# Editing an antibody Fv against the Blastopirellula anthranilate 1,2-dioxygenase ferredoxin subunit

Target, the anthranilate 1,2-dioxygenase ferredoxin subunit: MFVPLARREDLLPHEVLFRVCGEEWIGLYQLGGQVFAIDARCPHAGALLTRGEVCDGVLSCPIHHWRFRLSDGKYLDEDAPRHDLRMFPIRVVDGQIEVDLPEA

Starting Fv, numbered sequentially along each chain: VH: EVKLQESGAELVKPGASVKLSCKASGYTFTDYTIDWVKQRPGQGLEWIGNIYPEDGYTNYNEKFKNKATLTVDTSSSTAYMQLSSLTSDDSAVYYCARTNDDLEGENFLTMDFWGQGTSVTVSS VL: DIVMTQSQKFMSTSVGDRVSITCKASQNISEVLSWYQQKPGKSPKPLIYWASKRFTGVPDRFTGSRSGTDFTLTISNVQSEDLADYFCEQGVKLPDTFGAGTKLELK

Folding the sequences together gives this model.
Amino acid sequence: MFVPLARREDLLPHEVLFRVCGEEWIGLYQLGGQVFAIDARCPHAGALLTRGEVCDGVLSCPIHHWRFRLSDGKYLDEDAPRHDLRMFPIRVVDGQIEVDLPEA
Amino acid sequence: EVKLQESGAELVKPGASVKLSCKASGYTFTDYTIDWVKQRPGQGLEWIGNIYPEDGYTNYNEKFKNKATLTVDTSSSTAYMQLSSLTSDDSAVYYCARTNDDLEGENFLTMDFWGQGTSVTVSS
Amino acid sequence: DIVMTQSQKFMSTSVGDRVSITCKASQNISEVLSWYQQKPGKSPKPLIYWASKRFTGVPDRFTGSRSGTDFTLTISNVQSEDLADYFCEQGVKLPDTFGAGTKLELK
């Protein structure tokens, strides 16, 4: 179900927006003008990924340095798809970022 | 009893360096981060950075990235902060504090125990 | 950086009063907001986490609440030991940031 979580204009370059919706913790990022929504919980130890550094489209977990490509959530430190970061589908409608979240 | 014991007050000259210590006891040192916070008289609190004792990984406030260096010695359960190239703007009380970064735990992202503070005075 | 704004630097009160200290975040941080108390010459002590949950040992007269990006620490039946500085803090994005503080003073 698509849920409006932020205005597109509020997501500035090099910033992240943090949202909690039900049991979902969401980080909203932009990369090259395109918006991405991630599960803000690191799949390793549950660290809050919105506290992590982003460099050249790669998000680094603030605890154990796990690295994820923001565009698709791919875990980059080894070939281990089970460690990929969960991503949420998004759309921008009338200046709103809507995110496809599981129904409560 | 959880306790963070900071080193004693420092009176230093401009341009020098100082290394502050924060000795932890009463808990498993590697289970929590150590955060460092600056407080100048009449001003608010500024987060300097934190360190994860398990692997020594650090995060710095950009404002302090060229000022502060955070380290730990896990064998003595002690965190350190070195402040370099001191100026009068560095005169402050410096706190260490423990933070729970476990999303499932109580007190998430809150500094639940603080040291007593170390006063640093930079004078010519 | 996320800016935490405490618009009132000082608040005057009397023992037994009810006071509310406010803090506004520059963006939505959900409920991930902490409140701290600091008495003169002492280190800060935590009061509230998750916007509204009290730390162990914090009296019931301290309550926290949220409305959007506006957070409120309410002290009912103010006691003389409650006269202190109060700071809010967010940690959802580094650097962690604090409000400038509100000093609660006796009239």

All structures and effects on binding were computed predictions, not measurements.

## Trial 1

The light-chain edits were Q to W at position 27 and G to W at position 91. Q27 had grazed target V16, L17 and F18, and G91 had made a backbone hydrogen bond to target R51. For this variant, predicted affinity held steady, and the starting design remained the template for further edits. W27 lay against target E15 and V16, and W91 reached target L48, but contacts lost nearby may have offset these gains.

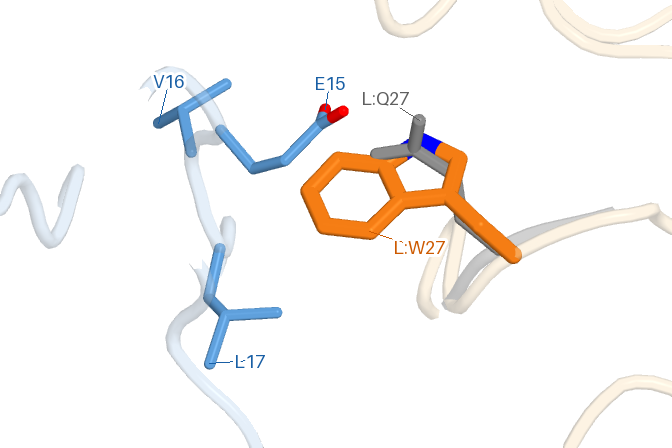
Light-chain Q to W at position 27 near target E15, V16 and L17, with the old side chain gray, the new orange and the target blue. Each close-up shows one of several predicted models, with close polar atoms joined by dashes; the text counts only contacts that most of the models share.

## Trial 2

Heavy-chain D to Q at position 101 replaced a CDR-H3 residue touching target I63. No effect on affinity was expected, and the template stood. Q101 still met I63, suggesting that the negative charge was dispensable.

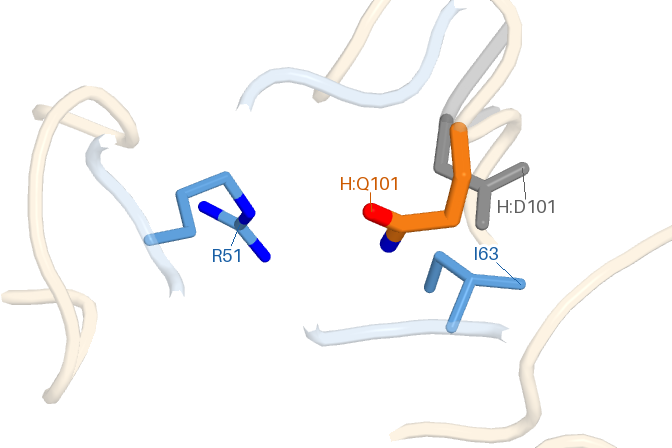
Heavy-chain D to Q at position 101, with target R51 and I63.

## Trial 3

Heavy-chain D to L at position 101 and L to D at position 109 altered residues contacting target I63 and R51, respectively. In silico, the pair lowered affinity and was dropped. Both contacts persisted, and D109 added a salt bridge to R51. Stripping water from its carboxylate may have cost more than the bridge returned, although neither edit was tested alone.

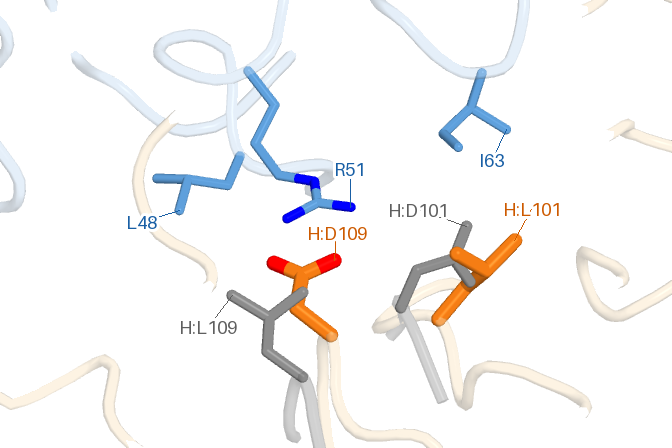
Heavy-chain L to D at position 109 and D to L at position 101, with target L48, R51 and I63.

## Trial 4

Light-chain L to W at position 94 enlarged a CDR-L3 residue resting against target R51. Following this edit, the Fv was predicted to bind more weakly, so the template was kept. W94 also reached target P62, but light-chain V92 lost its hold on target L48 and T50, and light-chain K93 left target V16. The bulky ring probably displaced the loop.

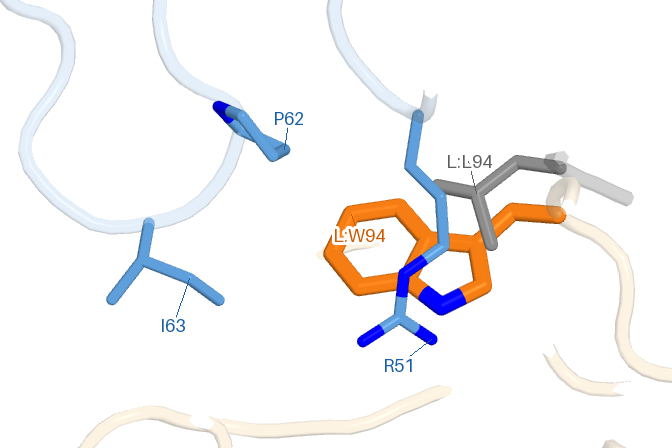
Light-chain L to W at position 94, with target R51, P62 and I63.

## Trial 5

Heavy-chain E to R at position 54 and D to S at position 101 accompanied light-chain D to P at position 96. E54 had hydrogen-bonded to target H64, D101 had touched target I63, and D96 had formed a salt bridge with target R51. For this variant, predicted affinity declined sharply, and the edits were discarded. The complex could not be modelled reliably, leaving loss of the salt bridge a plausible but unproven cause.

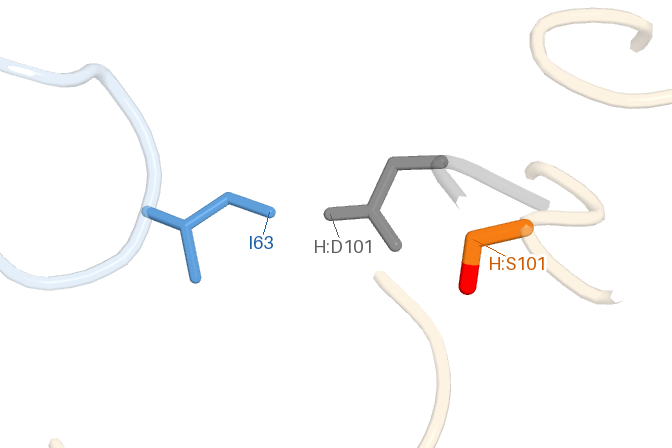
Heavy-chain D to S at position 101, overlaid on the earlier pose beside target I63.

## Trial 6

Heavy-chain D to E at position 101 and L to Y at position 103 joined light-chain D to Y at position 96. On the target, D101 had contacted I63, L103 had met W25, R41, G46 and A47, and D96 had paired with R51. The computed effect on affinity was strongly detrimental, and the template stood. No dependable binding geometry emerged. Removing the acidic partner of R51 was again a possible explanation.

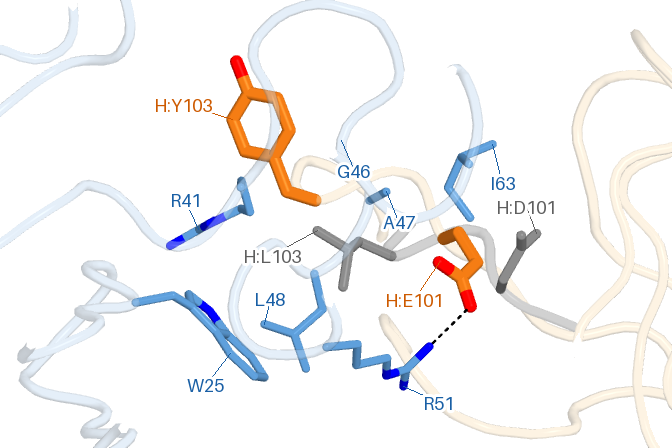
Heavy-chain L to Y at position 103 and D to E at position 101, with target W25, R41, G46 and I63.

## Trial 7

Light-chain L to D at position 94 put an acid where leucine had contacted target R51. In silico, this lowered affinity greatly, and leucine was retained. The binding mode was uncertain, but the result, alongside trial 4, suggested a need for moderate nonpolar bulk even beside an arginine.

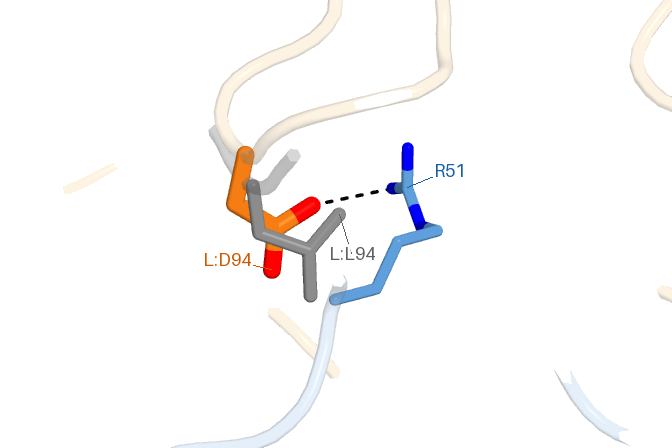
Light-chain L to D at position 94, with target R51.

## Trial 8

Heavy-chain D to Y at position 101 replaced the aspartate against target I63. Following this edit, the Fv was predicted to bind more strongly and became the template. Y101 contacted both target I63 and H64, its ring probably covering this patch better than aspartate or glutamine. Heavy-chain L103 gained a backbone hydrogen bond with target G46, but that had also appeared without benefit in trial 2.

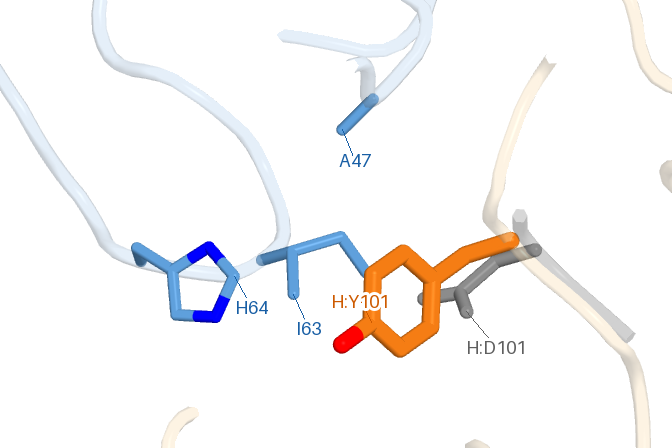
Heavy-chain D to Y at position 101, with target A47, I63 and H64.

## Trial 9

Heavy-chain D to N at position 55 neutralized a CDR-H2 residue hydrogen-bonded to target H65. For this variant, predicted affinity improved, and the edit was carried forward. N55 bonded instead to the backbone of target I63, while neighboring contacts around target H64 rearranged. The amide can donate a hydrogen bond, which may have suited this backbone better than a carboxylate.

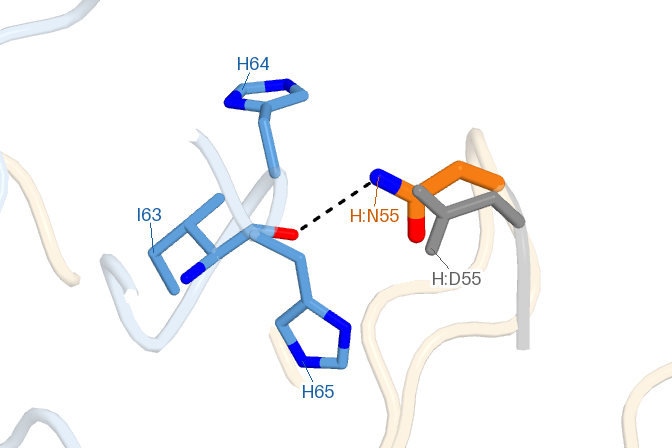
Heavy-chain D to N at position 55, with target I63, H64 and H65.

## Trial 10

Heavy-chain E to M at position 54 removed a hydrogen-bond partner of target H64. No effect on affinity was expected, and the template kept glutamate. M54 made no consistent target contact, implying that the bond contributed little.

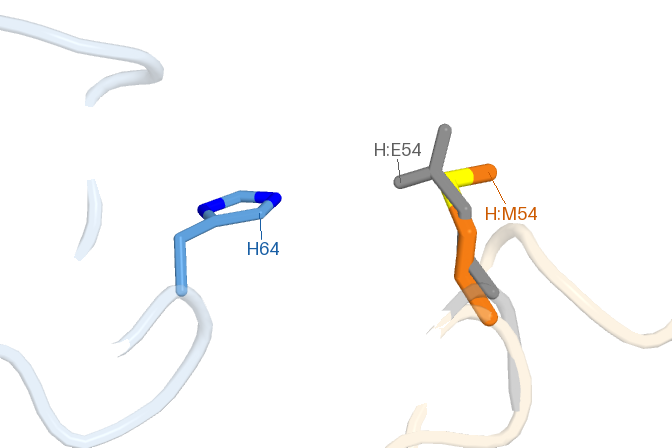
Heavy-chain E to M at position 54, with target H64.

## Trial 11

The heavy-chain edits were Y to F at position 52 and L to P at position 103. Y52 had contacted target I63 and H64; L103 had touched target W25, R41 and G46 through L48, with a backbone bond to G46. In silico, the pair raised affinity and entered the template. F52 kept both contacts, P103 met only W25 and G46, and heavy-chain E104 lost its salt bridge to target R41. The contacts did not explain the gain. Proline may have stiffened CDR-H3, but neither edit was isolated.

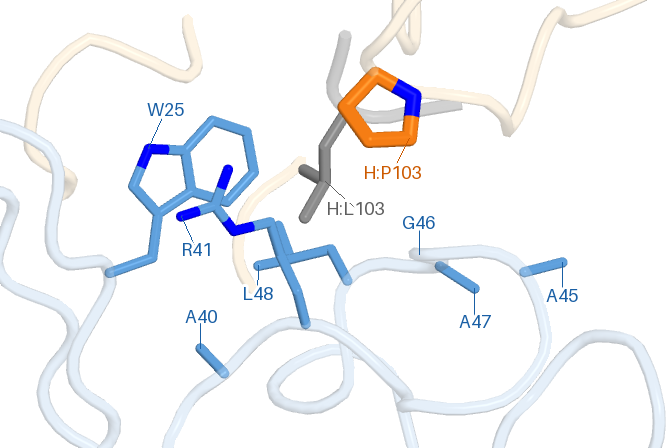
Heavy-chain L to P at position 103, with target W25, R41, G46 and L48.

## Trial 12

Heavy-chain L to A at position 109 accompanied light-chain S to F at position 30 and K to Y at position 93. On the target, L109 had touched R51, S30 had met F18, and K93 had engaged V16 and the H14 backbone. Following these edits, modelled binding was weaker, and none was kept. A109 lost contact, F30 shifted to target V20, and Y93 engaged target V16 and F18. Lost packing against R51 may have contributed.

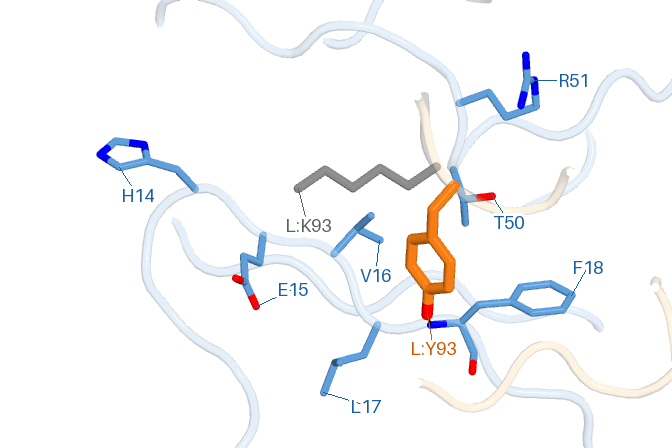
Light-chain K to Y at position 93, with target H14, V16 and F18.

## Trial 13

The light-chain edits were Q to L at position 27, W to H at position 50 and G to P at position 91. Q27 had bonded to the target V16 backbone, W50 had rested on target W25, and G91 had bonded to target R51. For this variant, predicted affinity declined steeply, leaving the template unchanged. P91 preserved the backbone bond, but L27 disengaged, H50 only grazed W25, and heavy-chain P103 also left W25. Uncovering that tryptophan was a plausible cause.

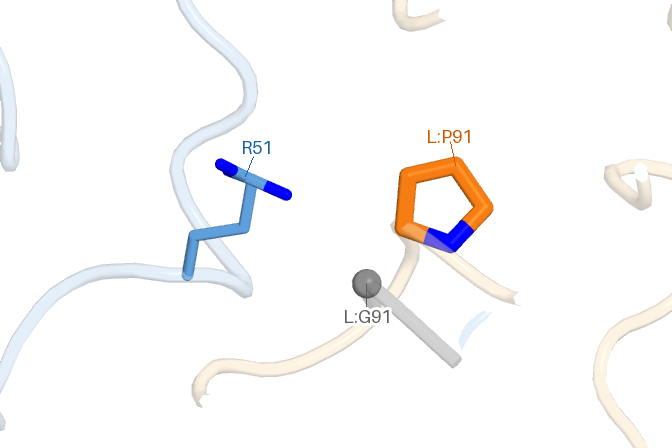
Light-chain G to P at position 91, with target R51.

## Trial 14

Heavy-chain E to R at position 104 reversed the charge of a residue that no longer contacted the target consistently. The computed effect on affinity was neutral, and the edit was not adopted. R104 merely brushed target A45, probably too lightly to matter.

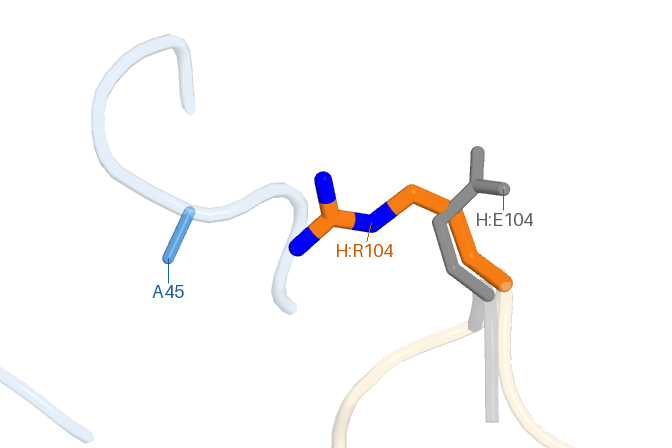
Heavy-chain E to R at position 104, with target A45.

## Trial 15

Heavy-chain Y to D at position 101 was paired with light-chain V to L at position 92. Y101 had contacted target I63, while V92 had touched target F18 and hydrogen-bonded to target T50. In silico, the pair lowered affinity and was set aside. These contacts survived, and L92 added a backbone bond with target R51. Given trial 8, losing the tyrosine was the likelier cause.

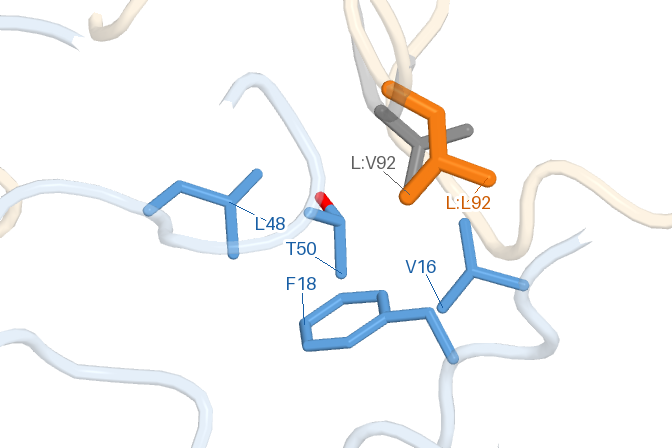
Light-chain V to L at position 92, with target V16, F18, L48 and T50.

## Trial 16

Heavy-chain Y to Q at position 57 joined light-chain S to T at position 30 and L to Y at position 94. Y57 had lain against target P62 and H65, S30 against target F18, and L94 against target R51. Following these edits, predicted binding was far weaker, and the template stood. The Fv could not be placed reliably. Losing the ring at 57 or crowding position 94 could have contributed.

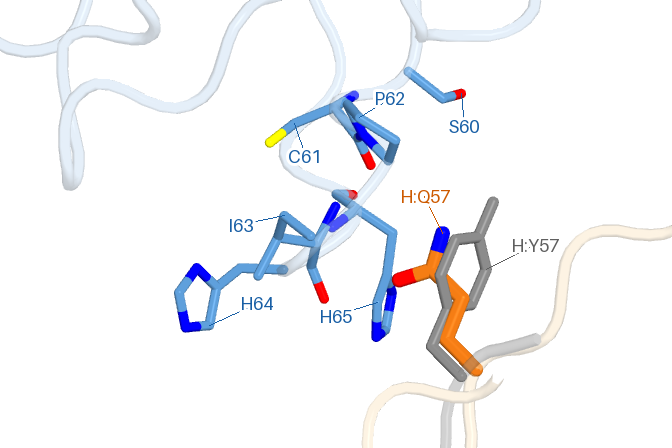
Heavy-chain Y to Q at position 57, overlaid on the earlier pose beside target P62 through H65.

## Trial 17

Heavy-chain E to R at position 104 accompanied light-chain S to A at position 30 and F to A at position 55. Only S30 had made a consistent contact, with target F18. For this variant, predicted affinity improved, and all three edits entered the template. A30 stayed against F18, R104 brushed target A45, and A55 made no steady contact. The contacts offered no clear explanation. Since R104 alone had been neutral, the light-chain edits or the combination probably mattered.

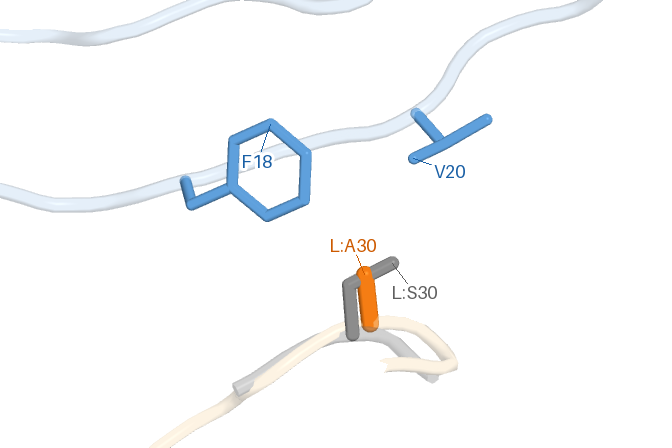
Light-chain S to A at position 30, with target F18 and V20.

## Trial 18

Heavy-chain L to W at position 109 was combined with light-chain G to Y at position 91. L109 had contacted target L48 and R51, and the G91 backbone had bonded to R51. The predicted effect on affinity was detrimental, and neither edit was kept. Y91 retained the bond, while W109 exchanged R51 for target W25. Two large rings may have fitted poorly around the arginine.

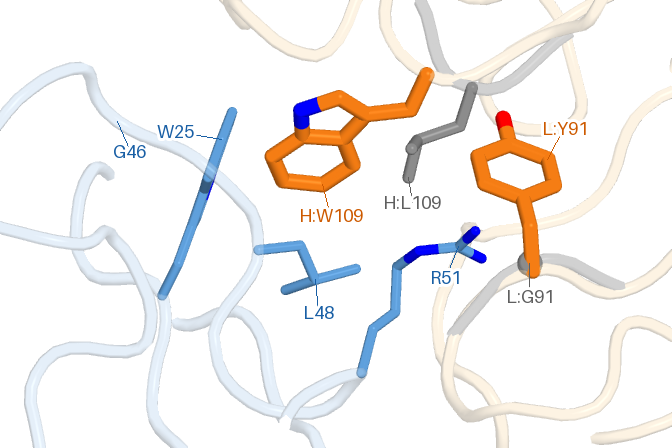
Heavy-chain L to W at position 109 and light-chain G to Y at position 91, with target W25, L48 and R51.

## Final design and target preferences

The trial 17 design was best overall, with far better predicted binding than the start. It carried heavy-chain F52, N55, Y101, P103 and R104, and light-chain A30 and A55.

Final sequence: VH: EVKLQESGAELVKPGASVKLSCKASGYTFTDYTIDWVKQRPGQGLEWIGNIFPENGYTNYNEKFKNKATLTVDTSSSTAYMQLSSLTSDDSAVYYCARTNYDPRGENFLTMDFWGQGTSVTVSS VL: DIVMTQSQKFMSTSVGDRVSITCKASQNIAEVLSWYQQKPGKSPKPLIYWASKRATGVPDRFTGSRSGTDFTLTISNVQSEDLADYFCEQGVKLPDTFGAGTKLELK

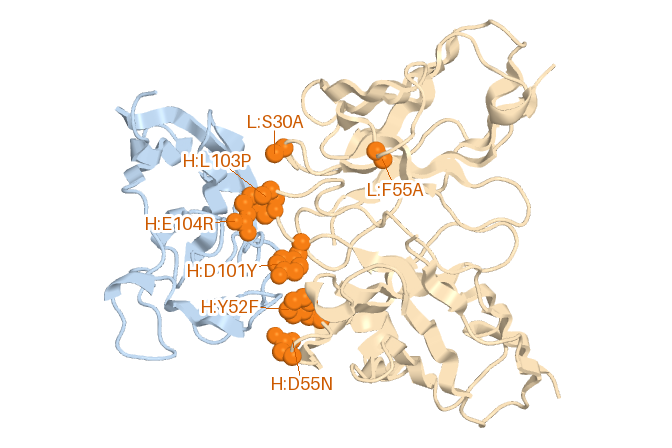
The final complex, with the target pale blue, the binder pale orange and side chains differing from the start as orange spheres.

The predictions favored surrounding target R51 with an acid at light-chain 96, a backbone bond from light-chain 91, and leucines at light-chain 94 and heavy-chain 109. Along target P62 to H65, they favored aromatic rings at heavy-chain 52, 57 and 101 and a neutral amide at heavy-chain 55. The preferred design covered target W25 with light-chain W50 and heavy-chain P103 and F108, and met target F18 with small nonpolar residues at light-chain 30, 32 and 92.

The predictions disfavored acidic or bulky replacements for either leucine beside R51. Variants lacking light-chain D96, light-chain W50 or heavy-chain Y57 also fared badly, although each carried other edits. Additional contacts, even a salt bridge, did not reliably improve predicted affinity.